# Reading an Antibody Interface on HcpA, One Variant at a Time

Target, Beta-lactamase HcpA: MYRTGKGIKQDDFKAVKFYQKACDLKSGSGCFNLGIMYRTGKGIKQDDFKAVKFYQKACDLKSGSGCVNLGFMYELARALNKMILKQ

Starting antibody, heavy and light variable domains, each numbered sequentially along its own chain: VH: QVQLVQSGAEVRKPGASVTVSCKTSGYTFTTSQFVWVRQAPGQGLEWMGVILQLINKRYFAQKFKGRVTLTRDTSTSTVFMELSSLRSDDTAIYYCARIGAGTRGGVFVPLFSFWGQGTLVTVSS VL: DIVMTQSPLSLPVTPGEAASISCRSSQSLLDAYGNSLLDWYLQKPGQSPQLLIYLASNRFTGVPHRFSGSGSGTEFTLKISRVEAEDVGVYYCMQHASGFTFGQGTKVEIK

Here is the predicted structure of the unmutated complex.
């Protein structure tokens, strides 16, 4: 699979579909990789809420990176809320 | 600067339980993530479990599921690992580590970058 | 359940010479971004482990340039271009694609 940084490519779109199927079949790595696609906006519209959802599924399915990314997404969200409130 | 200070060495008999503490400073405790890793004498490193504090979630290696309890006390910035139904092959040095965040392409990388000094637990009759 | 296999398990070296440590995983460690979810740790005698390399090839802060990591997917190598006395210890690879699994360790010691 290739990413070129030139917006949504057919290969990235196919990768998202593959990871969606793998995650539906209870693959922890599939869910984690789908979370990455949402986090980065590769092959699908960027959406941090969806990224968190799929990192949660990945962590529940024992993906180590899924667990860590889930935790740090919440840490990031709380830090950003503090900055906004100080303004 | 992050510091993790663990409780002292413990001796237990088979069938007992042990609790190892890991006191943290230099970082916001309630948002931190911690991992527990052990090392039997002359052996390699073995992951036991992780605690994700902001979402109050804990995940364990299959080998330890049912025997390991991870708890915390936010008033003292301390995490605890309790291992129950001890066996002689549970003799090991037990480490806590705070999981730091690296990033690559906007994705977080788990960095076990801050470790406690280790706690020797000896299980003998 | 990903099995991590290191070789050699013992590596006596002469100071100033290169050292090479291999790590193999039973499954691909590639993520969707193209990163390999594989890190390297050093445990010096009597010390806690310390992070050297993350995501196969990235040196952690403060790690000397004589340490380099390479590989992708299932095959990984840590190289020390010129071994120094302070590099003695046990080197571990660790995967974080499924749980967290360390290799058996490679003990590097001075001959």

Everything below, structures and outcomes alike, is computed; nothing has been measured in an assay.

## Light CDR-L1

The light Tyr33Leu variant's engagement with the target likely intensifies compared with its parent, the starting design. In the parent, Tyr33 packs against the target's Thr40. Leu33 instead reaches the target's Ile36 and Lys42, while heavy Tyr59 loses a hydrogen bond to the target's Asp60. A greasy, aliphatic side chain probably suits Ile36 better than a tyrosine does. Leu33 is carried forward into the new parent.

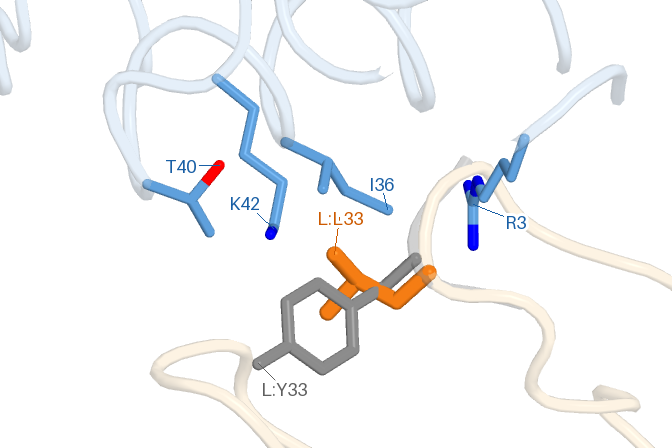
Light Tyr33Leu, with the old side chain in gray, the new one in orange and target residues Arg3, Ile36, Thr40 and Lys42 in blue. Here and below, any dashes link polar atoms that lie close in one sampled model; a bond that most other predictions lack is treated as absent in the text.

The next variant combines heavy Gln33Trp, heavy Ala101Met and light Ala32His. Against the target, it likely scores far worse than the parent. In the parent, heavy Gln33 packs on the target's Gly71 and Phe72, heavy Ala101 touches Phe72, and light Ala32 nestles among Tyr19, Asn33, Ile36 and Met37, with its backbone hydrogen-bonded to Asn33. The model finds no settled arrangement for the replacements, so contacts cannot say which change does the harm. All three are larger than what they replace, and crowding is one possible reason. The parent stays.

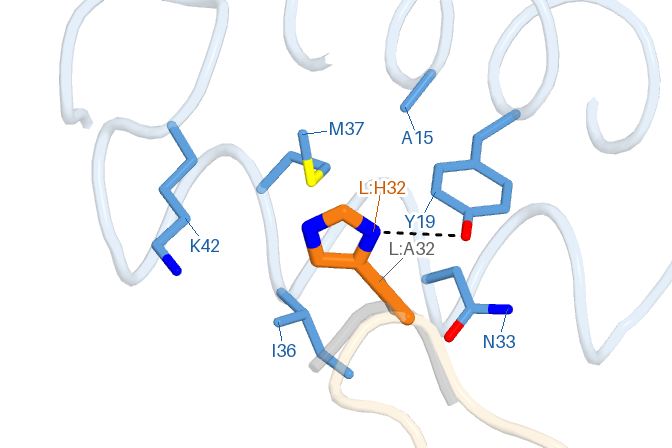
Light Ala32His beside target residues Ala15, Tyr19, Asn33, Ile36, Met37 and Lys42.

## Heavy CDR-H3 and light CDR-L3

Here heavy Ala101Lys joins light His96Thr and light Gly99Thr. The model suggests that this trio leaves affinity for the target higher than before. Lys101 keeps Ala101's contact with the target's Phe72 and adds a salt bridge to Glu75. Light Thr96 retains the hydrogen bonds His96 makes to Ser65, and Thr99 keeps its backbone pairing with Lys62 while also packing on it. Heavy Thr31 gains a hydrogen bond to Glu75. The new pairing of opposite charges is a plausible contributor, but the changes are not separated. All three enter the parent.

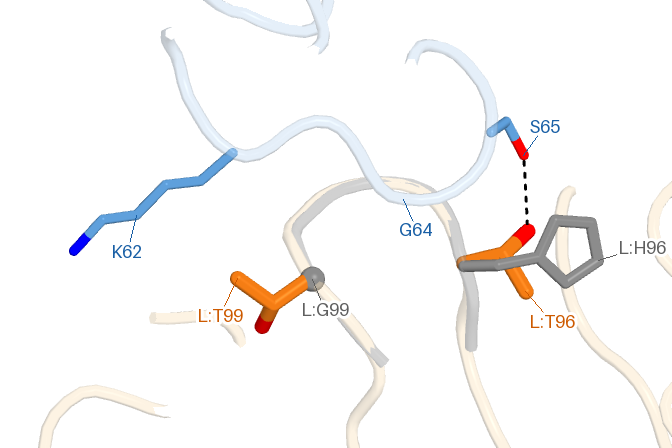
Light His96Thr and Gly99Thr, with target residues Lys62, Gly64 and Ser65.

## Heavy CDR-H2 and light CDR-L1

The heavy Leu54Val variant's engagement with the target likely remains steady. Leu54 packs on the target's Tyr74 and Glu75; the shorter Val54 keeps only Tyr74, and heavy Thr31 loses its hydrogen bond to Glu75. Since both side chains are aliphatic, the retained Tyr74 contact may be enough to hold the prediction level. The parent keeps Leu54.

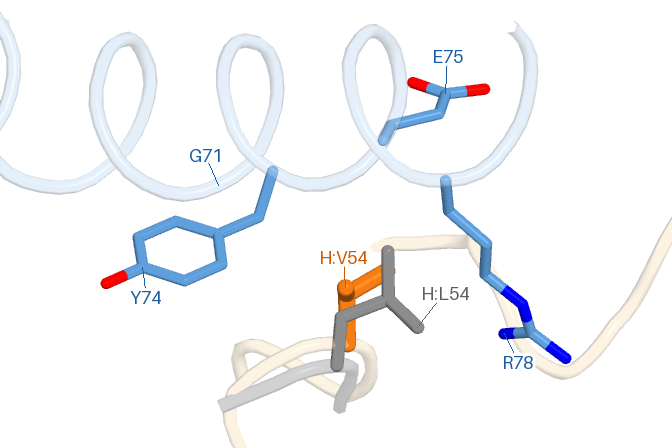
Heavy Leu54Val near target residues Gly71, Tyr74, Glu75 and Arg78.

Against the target, the light Ala32Val variant likely scores about equal to the parent. Ala32 packs on the target's Tyr19, Asn33 and Ile36, and its backbone hydrogen-bonds to Asn33. Val32 preserves all of this and adds Met37. The extra bulk is small and nonpolar, which probably explains why it is tolerated, though it brings no predicted gain. Ala32 stays in the parent.

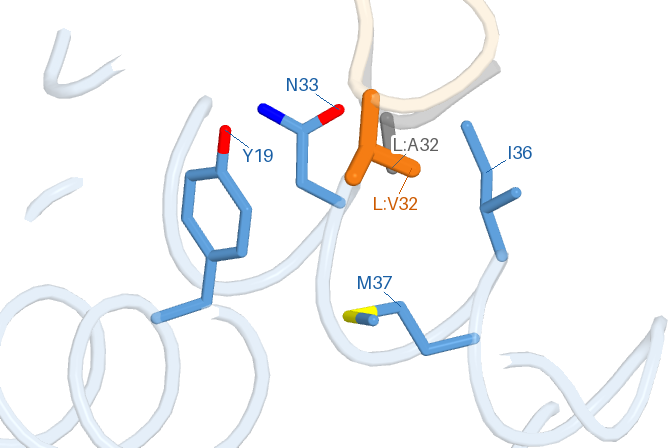
Light Ala32Val among target residues Tyr19, Asn33, Ile36 and Met37.

## Heavy CDR-H1 and its surroundings

The model suggests that heavy Gln33Asp leaves affinity for the target far lower than before. The Gln33 side chain hydrogen-bonds to the backbone of the target's Val68 and packs on Gly71. Asp33 holds no steady contact. Nearby, heavy Thr31 loses its contacts with Glu75 and heavy Ile99 its packing on Phe72, although heavy Phe108 gains Val68. Asp is shorter than Gln and negatively charged, so it is probably a poor substitute here. This is a single change, so the predicted loss belongs to it. The parent is unchanged.

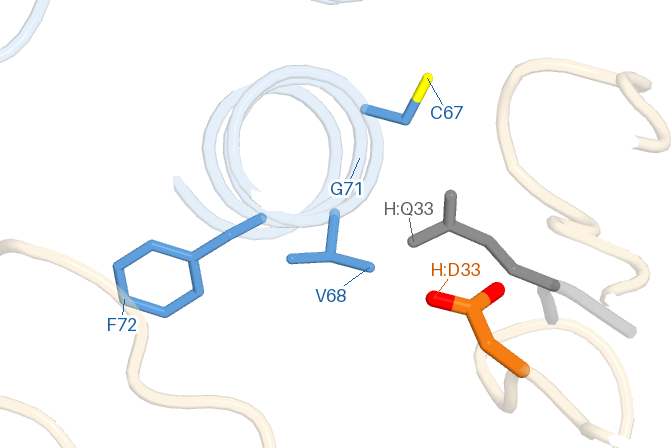
Heavy Gln33Asp, with target residues Cys67, Val68, Gly71 and Phe72.

Now take heavy Lys101Ile, light Asp31Met and light Thr96His together. This variant's engagement with the target likely fades sharply. Ile101 still packs on the target's Phe72 but cannot form the salt bridge to Glu75. Light Met31 keeps Ile36 and adds Phe32, and His96 makes the same hydrogen bonds to Ser65 as Thr96. The missing salt bridge is the only contact lost, which makes it a suspect, not a proven cause. The parent carries on as it was.

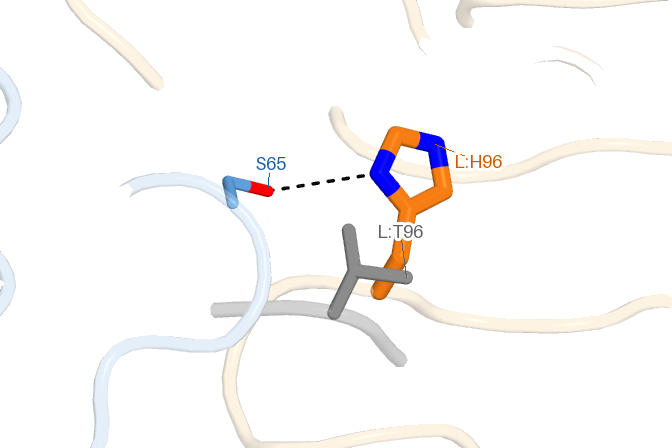
Light Thr96His at target residue Ser65.

The variant with heavy Tyr59Asp, light Leu30Met and light Thr99Val likely scores level with the parent against the target. Tyr59 packs on the target's Cys59 and Cys67 and hydrogen-bonds to Asp60; Asp59 trades these for a salt bridge to Lys62. Heavy Lys57 picks up Cys59. Light residue 30 has only marginal contact with Asn33 either way, and Val99 reproduces Thr99's contacts with Lys62. The new charge pair may offset what Tyr59 gave up. None of the three changes is adopted.

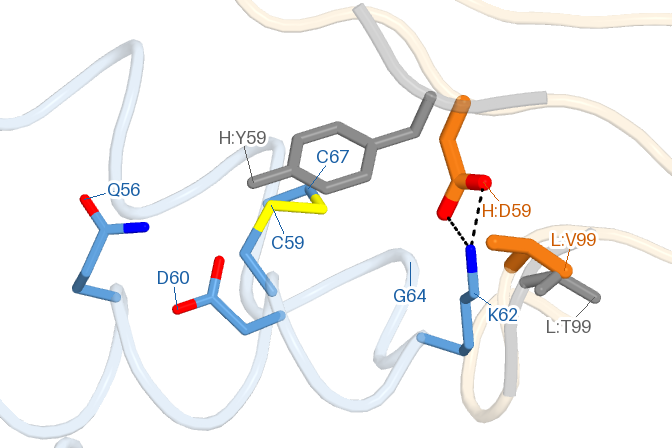
Heavy Tyr59Asp and light Thr99Val, with target residues Gln56, Cys59, Asp60, Lys62, Gly64 and Cys67.

With heavy Thr31Arg, heavy Lys101Trp and light Asp31Ile, the model suggests affinity for the target far lower than before. Arg31 packs on the target's Glu75 but loses Thr31's hydrogen bond to it and its contact with Arg78. Trp101 keeps Phe72 and gives up the Glu75 salt bridge. Light Ile31 adds Phe32 to Ile36. Elsewhere, heavy Leu54 gains Gly71, while heavy Gln33 loses Gly71, Ile99 loses Phe72, and Gly106 loses its backbone hydrogen bond to Arg39. Losing polar partners at Glu75 may contribute, but the changes are not separated. The parent stands.

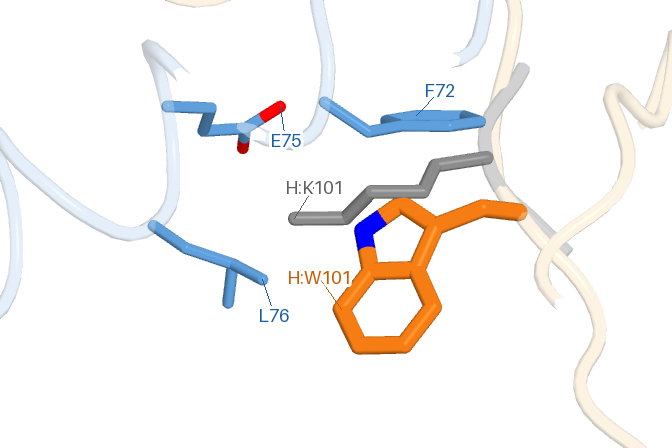
Heavy Lys101Trp near target residues Phe72, Glu75 and Leu76.

## Heavy CDR-H3

Heavy Gly100Ala, heavy Phe108Asn and light Leu30Phe come next. This variant's engagement with the target likely fades. Phe108 packs on the target's Phe72 and Met73, with a backbone hydrogen bond to Asn69; Asn108 keeps only Phe72. Residue 100 grazes Phe72 before and after, and light Phe30 moves from Asn33 to Met1. Heavy Gln33 gains Val68 and light Ser98 a backbone pairing with Gly64, but Thr31's hydrogen bond and Lys101's salt bridge to Glu75 disappear, as does Gly106's bond to Arg39. A polar side chain probably fits poorly beside Phe72 and Met73, though the trio hides its share. The parent is retained.

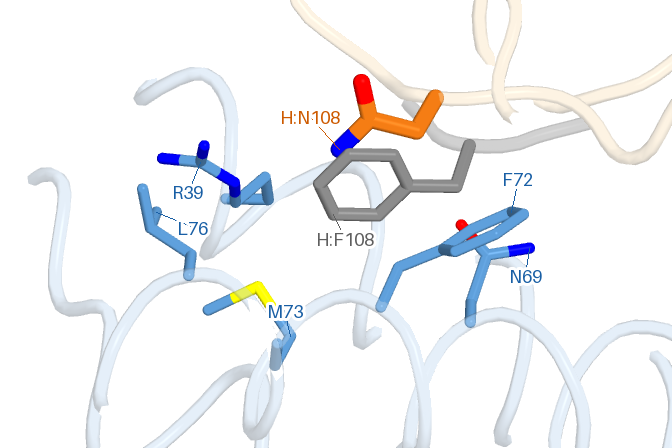
Heavy Phe108Asn, with target residues Arg39, Asn69, Phe72, Met73 and Leu76.

Heavy Phe108Leu tests the same position alone, and against the target it likely scores worse than the parent. Leu108 keeps the target's Phe72 but loses Met73 and the backbone hydrogen bond to Asn69. Gly106 loses Arg39 and Val107 loses Ile36, while Gln33 gains Val68 and Pro110 gains Phe72. Leucine is greasy but not aromatic, so greasiness alone appears insufficient. Phe108 stays in the parent.

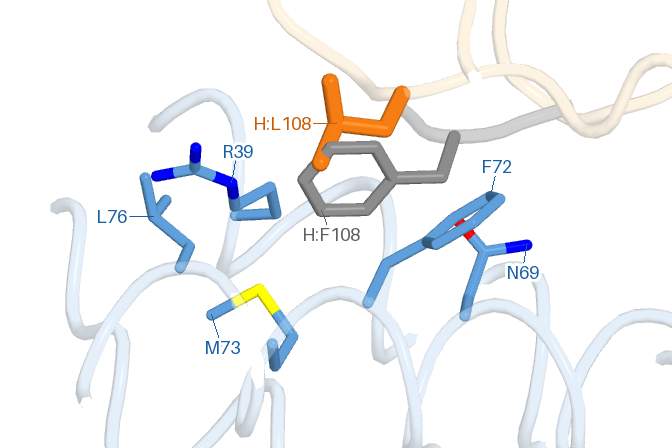
Heavy Phe108Leu, with target residues Arg39, Asn69, Phe72, Met73 and Leu76.

## Heavy residue 106 and light CDR-L3

The model suggests that heavy Gly106Val, light Ala97Ile and light Thr99Pro together leave affinity for the target higher than before. Val106 keeps Gly106's backbone hydrogen bond to the target's Arg39 and adds packing on Arg39 and Thr40. Ile97, replacing an alanine with little contact, forms backbone hydrogen bonds to Ser63 and Gly64. Pro99 shifts its backbone pairing from Lys62 to Gly64. Light Phe100 gains Val68; heavy Thr31 loses its hydrogen bond to Glu75. Val106 offers a side chain where glycine has none, a likely help, but credit remains shared. All three changes join the parent.

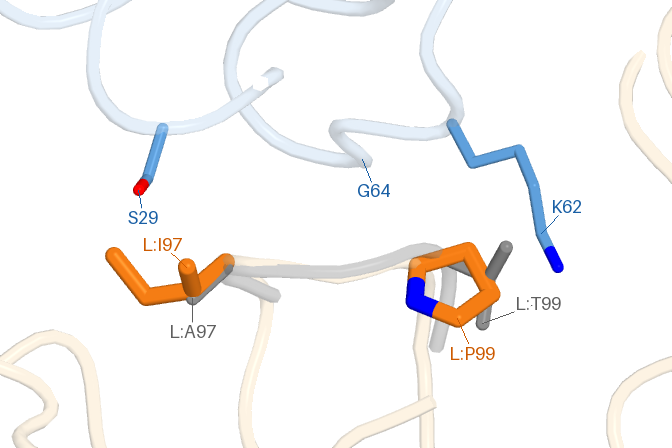
Light Ala97Ile and Thr99Pro near target residues Ser29, Lys62 and Gly64.

Next come heavy Lys101Ile, heavy Val106Leu and light Ile97Ala. This variant's engagement with the target likely fades. Ile101 again keeps the target's Phe72 without the Glu75 salt bridge, Leu106 loses Thr40, and Ala97 loses its bond to Ser63. Heavy Gln33 gains Phe72, but light Leu37 loses Phe32, Pro99 loses Gly64, and Phe100 loses Val68. The lost charge pairing may matter, though several contacts go at once. The parent is kept.

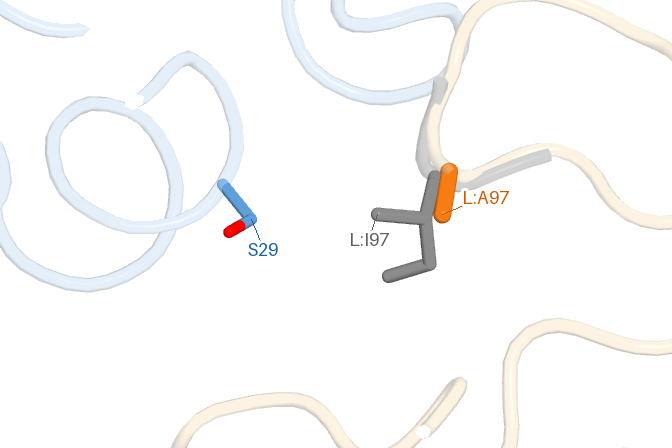
Light Ile97Ala beside target residue Ser29.

The variant bearing heavy Leu54Tyr, light Ser98Ala and light Pro99Glu likely scores about equal to the parent against the target. Tyr54 keeps Tyr74 and Arg78 and adds Glu75. Ala98 gains a backbone pairing with Gly64, and Glu99 pairs with Lys62 instead of Gly64. Light Ile97 gains Ser29 but loses Gly64; heavy Gln33 loses its hydrogen bond to Val68, and light Phe100 its packing there. Gains and losses may simply balance. The parent remains.

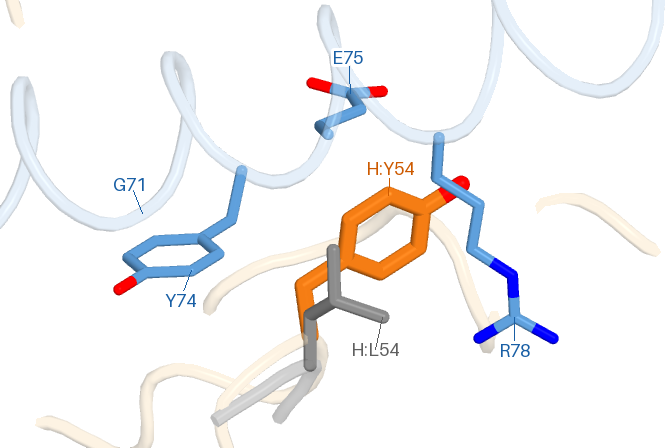
Heavy Leu54Tyr with target residues Gly71, Tyr74, Glu75 and Arg78.

## Across both chains

For heavy Val106Phe, heavy Pro110Tyr and light Leu33Asn, the model suggests affinity for the target far lower than before. The parent's Val106 packs on the target's Arg39 and Thr40, Pro110 on Val68, and light Leu33 on Ile36 and Lys42. No reliable placement emerges for the new residues, so the contacts leave the cause open. Two changes add bulk and one puts a polar group near Ile36; any could hurt. The parent holds.

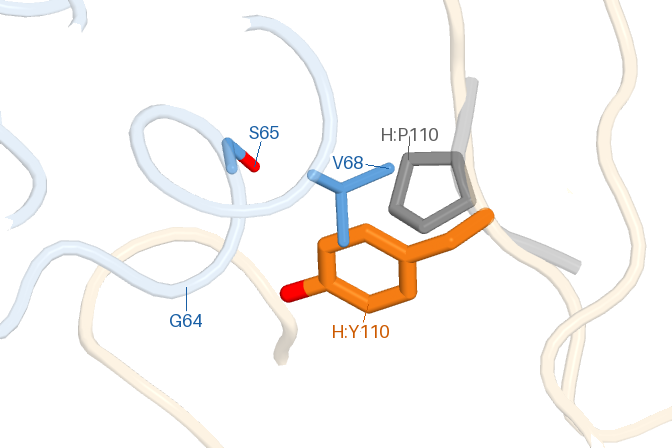
Heavy Pro110Tyr near target residues Gly64, Ser65 and Val68.

Heavy Thr30Glu, heavy Ile99Trp and heavy Phe108Val form another trio, whose engagement with the target likely fades sharply. Glu30 replaces Thr30's hydrogen bond to the target's Arg78 with a salt bridge. Trp99 swaps Phe72 for Cys67, while Val108 keeps Phe72 and Asn69 but loses Met73. Light Asp31 gains Phe32 and light Ile97 gains Ser29; heavy Gln33 loses Val68 and Gly71, and Val106 loses Thr40. The new salt bridge evidently does not rescue the variant, and losing the aromatic ring at 108 may contribute. The parent is not replaced.

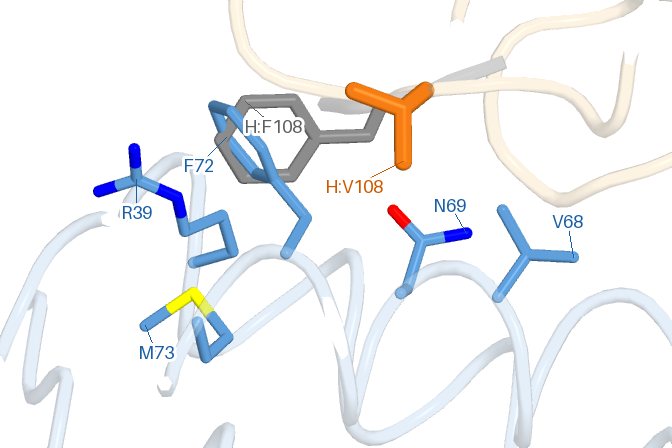
Heavy Phe108Val with target residues Arg39, Val68, Asn69, Phe72 and Met73.

## The complete complex

The best design overall is therefore the parent carrying heavy Ala101Lys and Gly106Val with light Tyr33Leu, His96Thr, Ala97Ile and Gly99Pro. It is predicted to be far better than the start, with a confidently modelled interface.

Best design, heavy and light variable domains: VH: QVQLVQSGAEVRKPGASVTVSCKTSGYTFTTSQFVWVRQAPGQGLEWMGVILQLINKRYFAQKFKGRVTLTRDTSTSTVFMELSSLRSDDTAIYYCARIGKGTRGVVFVPLFSFWGQGTLVTVSS VL: DIVMTQSPLSLPVTPGEAASISCRSSQSLLDALGNSLLDWYLQKPGQSPQLLIYLASNRFTGVPHRFSGSGSGTEFTLKISRVEAEDVGVYYCMQTISPFTFGQGTKVEIK

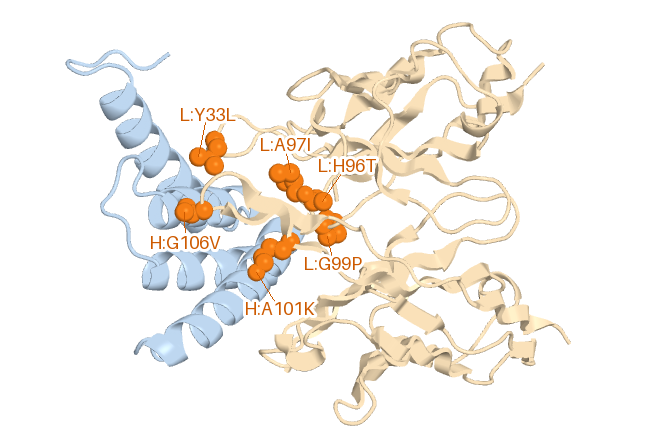
The whole complex, target in pale blue and binder in pale orange, with side chains that differ from the start as orange spheres.

## What this target wants from a binder

The predictions favor an aromatic anchor at heavy 108, against the target's Phe72 and Met73. Leucine alone is predicted to be worse there, and Asn and Val appear only in weaker combinations. They also favor a neutral, polar Gln at heavy 33, able to hydrogen-bond to the backbone of Val68; Asp is the clearest change to avoid.

At heavy 101, a positive charge facing Glu75 looks useful. Ile and Trp there lose the salt bridge and occur only in weaker variants, always alongside other changes. At heavy 106, a small aliphatic Val seems suitable, while the evidence against Leu and Phe is likewise shared.

On the light chain, Leu33 is favored over Tyr beside Ile36. Position 32 accepts Ala or Val; His is doubtful. Light 96 to 99 work largely through backbone hydrogen bonds to Lys62 through Ser65, and position 99 tolerates varied side chains. Heavy 54 is also forgiving, provided it still packs on Tyr74.

The broader lesson is to protect the anchors first, and to be wary of adding bulk at several positions at once. A new salt bridge does not guarantee a better predicted binder.